Engineer: The target is the NTF2-related export protein from Tieghemiomyces parasiticus: MANVPPLAAVAERDARAFVDLYYQTADTDPAALHRFYTDTSLIVANGHGYQGFAQYYTQALQPLATSSHEVQGFDAQPLAAWNAPLPASAPCNVLVQVSGVVQYGSTVESRPFTHSFLLTPNPTTPGTLYISNASFRLV

The starting nanobody, numbered sequentially along its chain, is: QVQLVESGGGLVRTGGSLRLSCAASGSGSNFLWFKWYRQAPGLQREWIATILSNALIFYASSVEGRFTGSRENEETVYLYLNNLEPEDTAVYYCEVYDGNSRRHYWGQGTQVTVSS

The predicted pose of the binder on its target:
Amino acid sequence: MANVPPLAAVAERDARAFVDLYYQTADTDPAALHRFYTDTSLIVANGHGYQGFAQYYTQALQPLATSSHEVQGFDAQPLAAWNAPLPASAPCNVLVQVSGVVQYGSTVESRPFTHSFLLTPNPTTPGTLYISNASFRLV
Amino acid sequence: QVQLVESGGGLVRTGGSLRLSCAASGSGSNFLWFKWYRQAPGLQREWIATILSNALIFYASSVEGRFTGSRENEETVYLYLNNLEPEDTAVYYCEVYDGNSRRHYWGQGTQVTVSS
């Protein structure tokens, strides 16, 4: 066995769980998405920037009709330096990239979207991650 | 069919600690996340924590810093309750999401009682 850290395998299962939880929350209770963010998180949605989830929610999410997301693919990438020695279980920044389609309200038309998340060590809960940056784009 | 069992509740003095366990089982399951909730008599059920992995744990502000979650393996999570106060008295419930069936399952709950 090579000493390659198992970051990719851990990140993939964790990323699937994160992606499923995120859009299940977005589709059923978008206000609860605050649980993933801090007040310092930086969010861009369709070219508009927001600092903190409260601003993002009130200005971008709350006005939308109920969403229904269908994730068609995602990838997760640890952002540790490729050549740096890290313990296999050490937390690191994780980039999650999602693509899929979304419907709003009763319309039958699906819109393609892309969504990127940067998961970063949470300074107040050691060993855990939060969304420090996110970018959402309807295509 | 998924089965989910909470344990570890009990009676403890103010300032004490407890460890709650939640064990899920089911052939062909893929348990993606666990959630902890609590419900005191006469109150609405309160979300406490969501555990995806040891790196992906989210806490309610009411318990952050005092409660710590962990995931031992695919089927088992813990919730460590520290510095308990009488206001933490409740039935604590675990919920699991199975990615294969795309269903949520609940346990029967475990009673935590904090005496002054």

Analyst: Every structure and binding effect here is computed, not measured.

Engineer: Should the variant with p.Trp33Met in CDR1 and p.Thr50Ile in CDR2 be considered a downgrade from the starting design?

Analyst: Yes, a large predicted downgrade. The binder's Trp33 lies against Asp20, Leu21 and Gln24 on a target helix, while Thr50 only grazes Leu21. The variant has no reliable placement on the target. Losing the broad ring or crowding position 50 could be responsible, but this round cannot separate them.

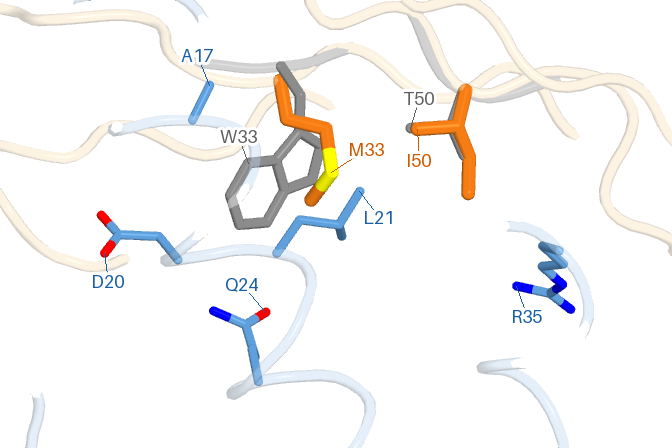
p.Trp33Met and p.Thr50Ile are overlaid on the earlier pose near target Asp20, Leu21 and Gln24, with old side chains gray, new ones orange and target residues blue. These views use one predicted model apiece and draw its polar contacts as dashes; the description keeps to bonds found in a majority of the models.

Engineer: After p.Ala55Phe and p.Tyr59Glu, both in CDR2, does the binder attach better?

Analyst: No, it is predicted to attach less well. Ala55 touches the target's strand residue Leu129 and shares a backbone hydrogen bond with it. Phe55 keeps the touch but loses the bond. Glu59 gives up Tyr59's contact with target Thr125, and the binder's Ile57 leaves Thr128. Either change could be loosening this edge, and neither is kept.

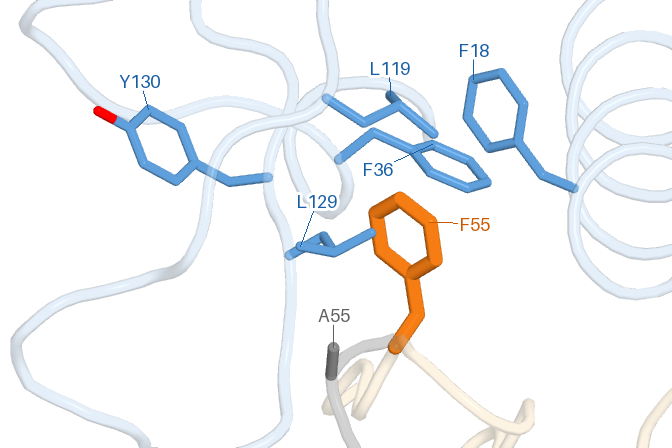
p.Ala55Phe is shown near target Phe18, Phe36 and Leu129, with the old binder overlaid on the new pose.

Engineer: What would you anticipate from p.Leu56Ser in CDR2?

Analyst: A steep decline in predicted binding. Leu56 rests against the target's Asp14 and Leu129, bridging helix and strand. With serine, no convincing complex emerges, probably because a short polar side chain cannot replace that hydrophobic bulk.

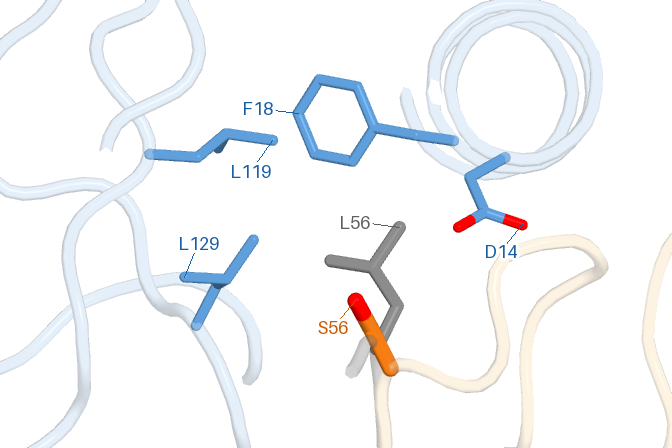
p.Leu56Ser is overlaid on the earlier pose beside target Asp14, Phe18, Leu119 and Leu129.

Engineer: Does p.Phe58Met in CDR2 improve binding, or is it a liability?

Analyst: It improves predicted binding, and this variant becomes the current lead. Phe58 contacts the target's Phe36, whereas Met58 reaches both Phe36 and Arg35. A flexible hydrophobic chain may follow this helical surface better than a rigid ring.

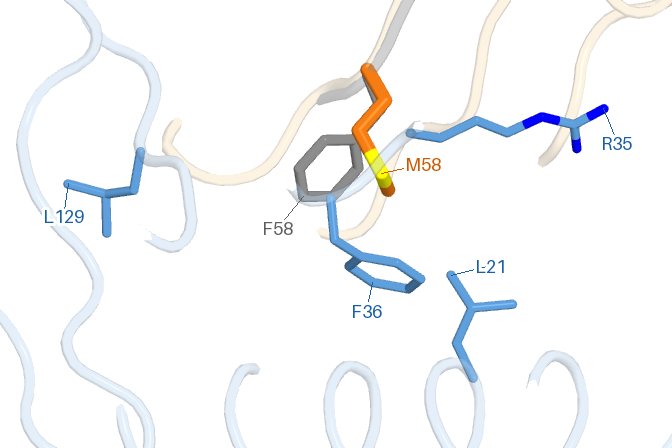
p.Phe58Met is shown with target Leu21, Arg35, Phe36 and Leu129.

Engineer: Is p.Ile57His, next door, a downgrade from the current lead?

Analyst: No, a predicted upgrade, so it joins Met58 in the lead. Both side chains lie against Thr128 in a target loop. Elsewhere, the binder's Trp33 loses a contact with Ala17, and its framework Arg71 moves away from the target's Arg13. Less repulsion between those positive charges might help, but the contacts offer no clear explanation.

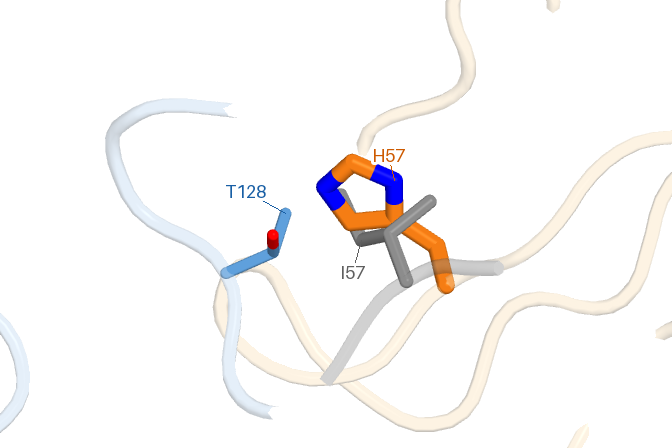
p.Ile57His is shown beside target Thr128.

Engineer: Does the binder hold on better after p.Ser53Tyr in CDR2?

Analyst: No, it is expected to hold far less well. In the lead, Ser53 just brushes the target's Asp14. Tyrosine presses against Arg13, Asp14 and Ala17, yet the extra contact brings no benefit. The ring may be too bulky so close to the helix.

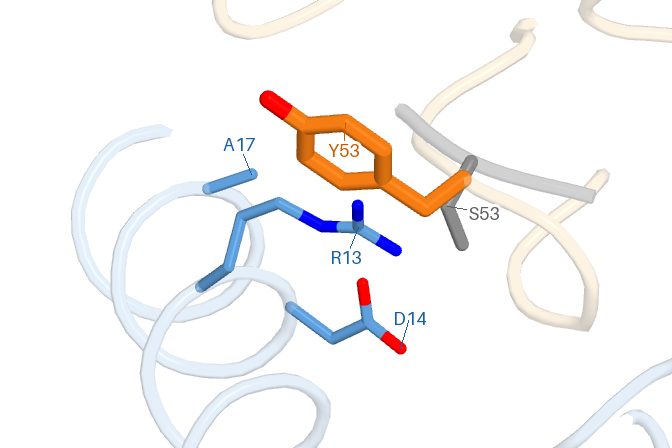
p.Ser53Tyr is shown with target Arg13, Asp14 and Ala17.

Engineer: What would you expect from p.Met58Gln together with p.Gly99Gln in CDR3?

Analyst: A large drop in predicted binding, with no dependable pose. In the lead, Met58 covers the target's Arg35 and Phe36, and Gly99's backbone hydrogen-bonds to Arg16. A polar amide may suit Phe36 poorly, and a side chain at 99 may disturb the loop. The pair leaves their shares unknown.

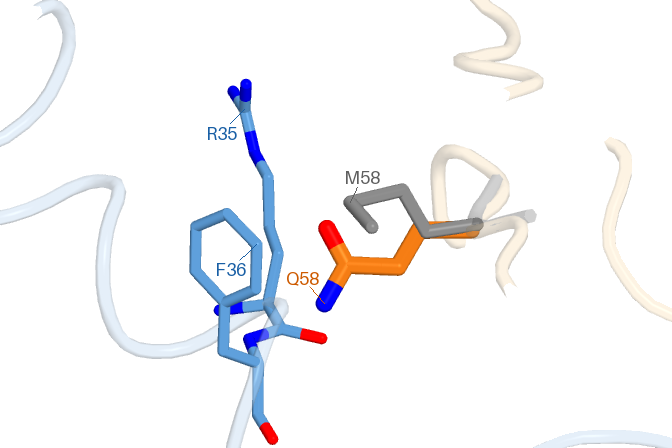
p.Met58Gln is overlaid on the earlier pose beside target Arg35 and Phe36.

Engineer: Is p.Leu52Tyr in CDR2 a help or a liability?

Analyst: A serious liability, by prediction. Leu52 nestles against the target's Ala17, Phe18 and Leu21, a hydrophobic patch on the helix. The tyrosine variant finds no well-defined position on the target, which suggests that a long ring with a hydroxyl does not fit there.

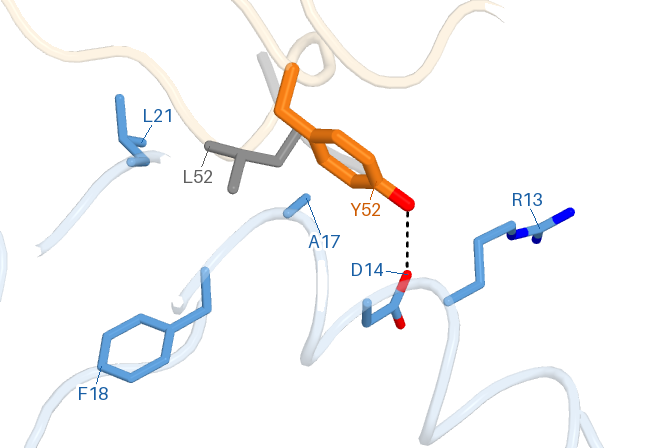
p.Leu52Tyr is shown with target Ala17, Phe18 and Leu21.

Engineer: And is p.Leu52Ser a step down from the current lead?

Analyst: Yes, a large predicted step down, again without a trustworthy pose. Serine would leave the same patch poorly covered. Taken with tyrosine, this points to a need for a medium-sized nonpolar side chain, and Leu52 stays.

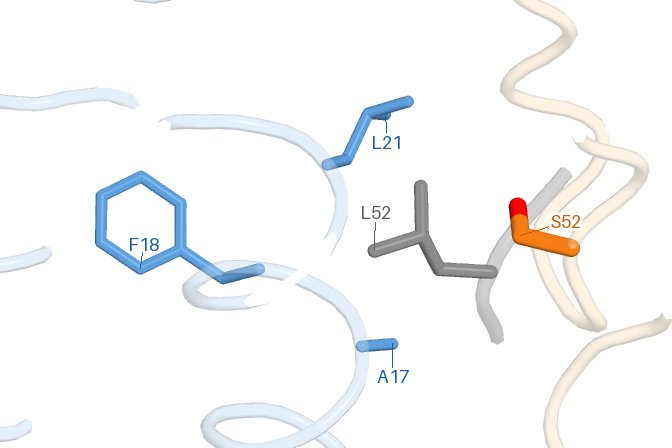
p.Leu52Ser is shown with target Ala17, Phe18 and Leu21.

Engineer: Does the binder attach better with p.Tyr97Trp in CDR3?

Analyst: No, modelled binding is much weaker. Tyr97 both leans on the target's Gln24 and hydrogen-bonds to it. Tryptophan keeps the contact but not the bond, and although the binder's Trp33 regains Ala17, that does not compensate. The tyrosine hydroxyl probably matters more here than a larger ring.

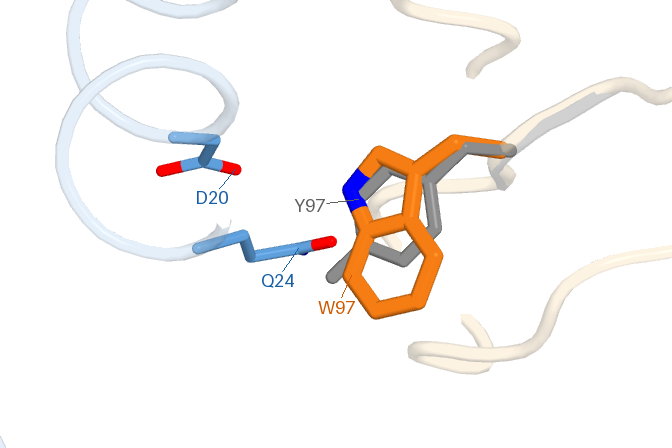
p.Tyr97Trp is shown with target Asp20 and Gln24.

Engineer: What outcome would you anticipate for p.Gly99Arg?

Analyst: A sharp predicted decline, leaving the binder's placement uncertain. Glycine lets the backbone approach the target's Arg16 and bond to it. Arginine adds bulk and a positive charge near another positive charge, and either could interfere.

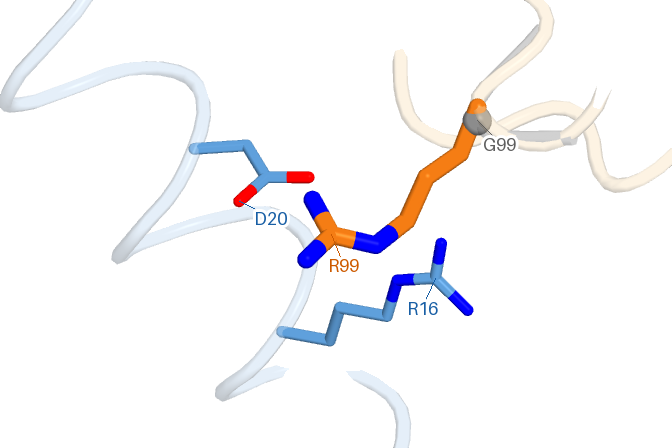
p.Gly99Arg is overlaid on the earlier pose near target Arg16 and Asp20.

Engineer: Does p.Gly99Ser improve binding or harm it?

Analyst: It is predicted to harm it badly, and no settled pose supports the bond to target Arg16. Serine is small and uncharged, so repulsion cannot be the common explanation. More likely, this loop needs glycine's backbone freedom or has no room for a side chain. That could also account for the round with glutamine here.

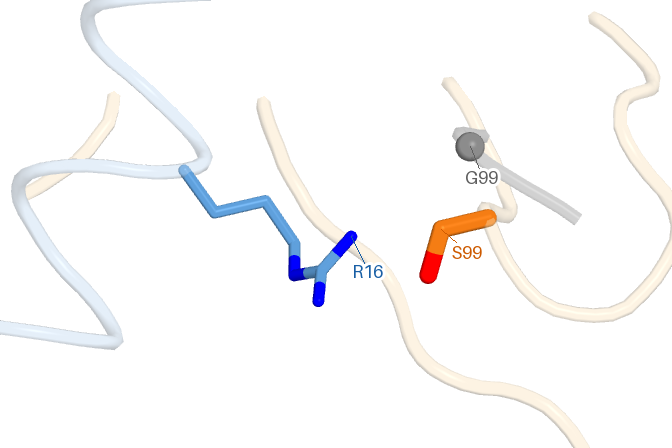
p.Gly99Ser is shown beside target Arg16.

Engineer: Should p.Leu52Ile with p.His57Lys count as a downgrade?

Analyst: No, it is a predicted upgrade, and both changes enter the current lead. Ile52 keeps the target's Ala17, Phe18 and Leu21 and adds Asp14, while Lys57 only skims Thr128, where histidine packed. The binder's Trp33 gains Ala17, its Leu32 loses Asp20, and its Arg71 returns near the target's Arg13. Wider coverage by isoleucine is a plausible reason, though this round alone cannot assign credit.

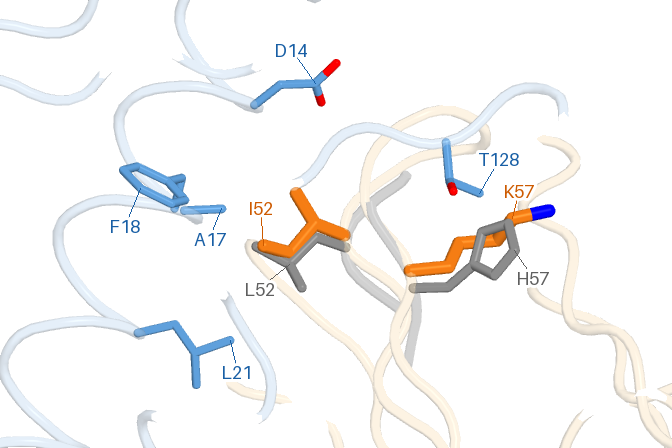
p.Leu52Ile and p.His57Lys are shown with target Asp14, Ala17, Phe18, Leu21 and Thr128.

Engineer: Does the binder attach better after p.Trp33Phe?

Analyst: No, predicted binding is about as before, so the lead keeps tryptophan. Trp33 spans the target's Ala17, Asp20, Leu21 and Gln24. Phenylalanine retains only Leu21, while the binder's Tyr97 picks up Asp20. An aromatic ring on Leu21 may be enough when a neighbor covers some of the lost surface.

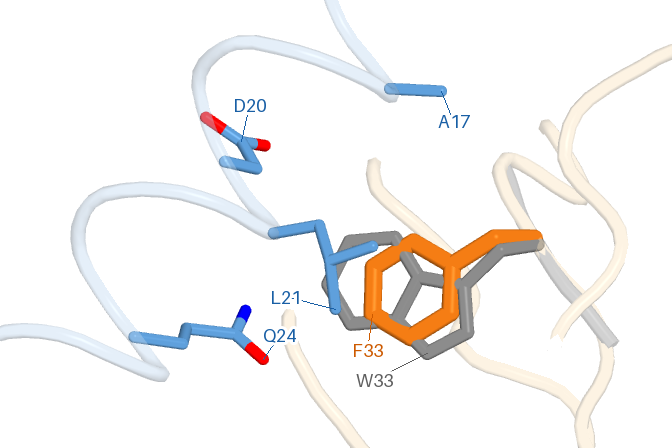
p.Trp33Phe is shown with target Ala17, Asp20, Leu21 and Gln24.

Engineer: What would you expect of p.Phe31Leu in CDR1?

Analyst: Essentially no change in predicted binding, and the lead stands. Phe31 makes only glancing contact with the target's Arg13, and leucine has no consistent partner. The position seems too peripheral for this swap to matter.

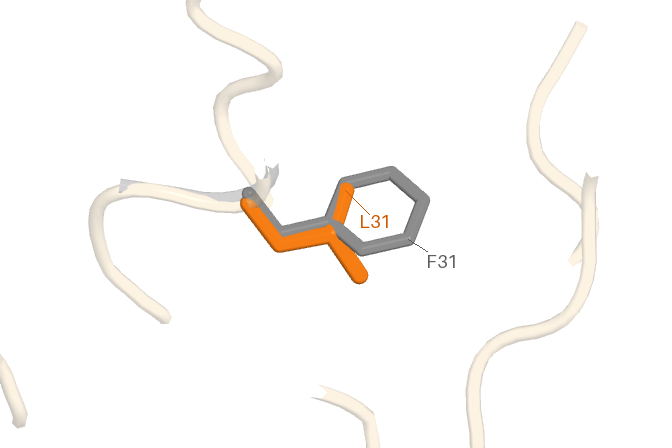
p.Phe31Leu is shown with no target residue close enough to be drawn.

Engineer: Is p.Ala55Gly an improvement or a liability?

Analyst: A major predicted liability. Alanine's packing and backbone bond with the target's Leu129 give way to faint contacts with Gly127, Thr128 and Leu129. Glycine removes the methyl group and probably loosens the loop. The earlier variant carrying Phe55 also lost this bond, so alanine may be the size that holds the backbones in register.

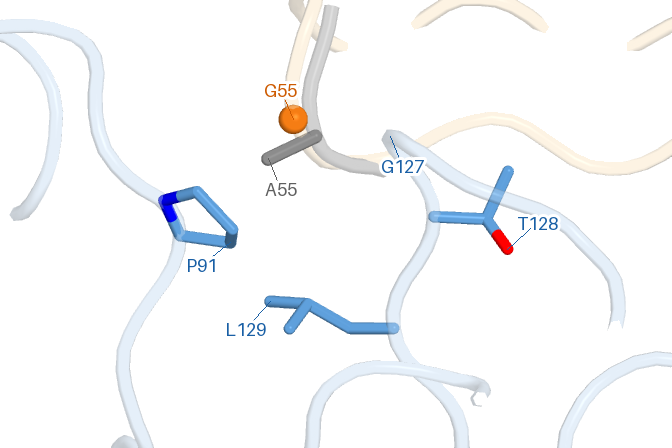
p.Ala55Gly is shown with target Pro91, Gly127, Thr128 and Leu129.

Engineer: Is p.Ile52Leu, with Lys57 left in place, a downgrade from the current lead?

Analyst: Yes, a predicted downgrade. Leucine still meets the target's Ala17, Phe18 and Leu21 but loses Asp14. This isolates position 52 and shows that isoleucine is favored in this setting, perhaps because branching nearer the backbone fits the helix better. It does not establish whether Lys57 helps.

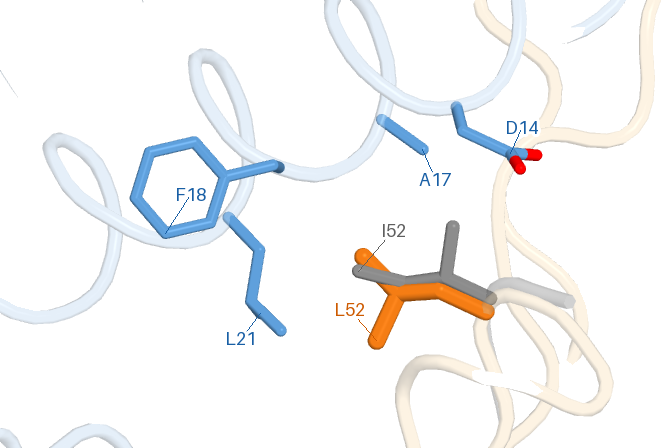
p.Ile52Leu is shown with target Asp14, Ala17, Phe18 and Leu21.

Engineer: Which design is best overall?

Analyst: The one carrying p.Leu52Ile, p.Ile57Lys and p.Phe58Met. It has a confidently modelled interface and is predicted to bind far better than the starting design.

Its sequence is: QVQLVESGGGLVRTGGSLRLSCAASGSGSNFLWFKWYRQAPGLQREWIATIISNALKMYASSVEGRFTGSRENEETVYLYLNNLEPEDTAVYYCEVYDGNSRRHYWGQGTQVTVSS

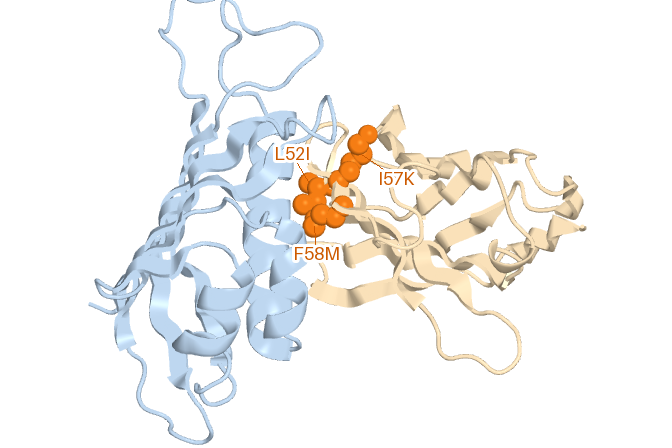
The final complex shows the target in pale blue and the binder in pale orange, with side chains that differ from the start as orange spheres.

Engineer: What does this target want from a binder?

Analyst: The predictions favor closely fitted hydrophobic side chains, mostly from CDR2. On the target helix bearing Ala17, Phe18 and Leu21, that means isoleucine at binder position 52, ahead of leucine, and an aromatic ring at 33, either tryptophan or phenylalanine. Met58 suits the target's Arg35 and Phe36, with framework Trp47 also against Arg35, and Leu56 covers the target's Leu129.

They also favor keeping the hydrogen bonds around that core: the binder's Ala55 backbone to Leu129, its Gly99 backbone to Arg16, and its Tyr97 to Gln24, which the binder's His104 also bonds. Positions 31 and 57 appear more tolerant.

The changes to avoid, on these predictions, are serine at 52 or 56, tyrosine at 52 or 53, glycine at 55, tryptophan at 97, and adding a side chain at 99. Extra bulk and contact are no guarantee of better predicted binding, and the gains come with modest changes in shape that leave those hydrogen bonds intact.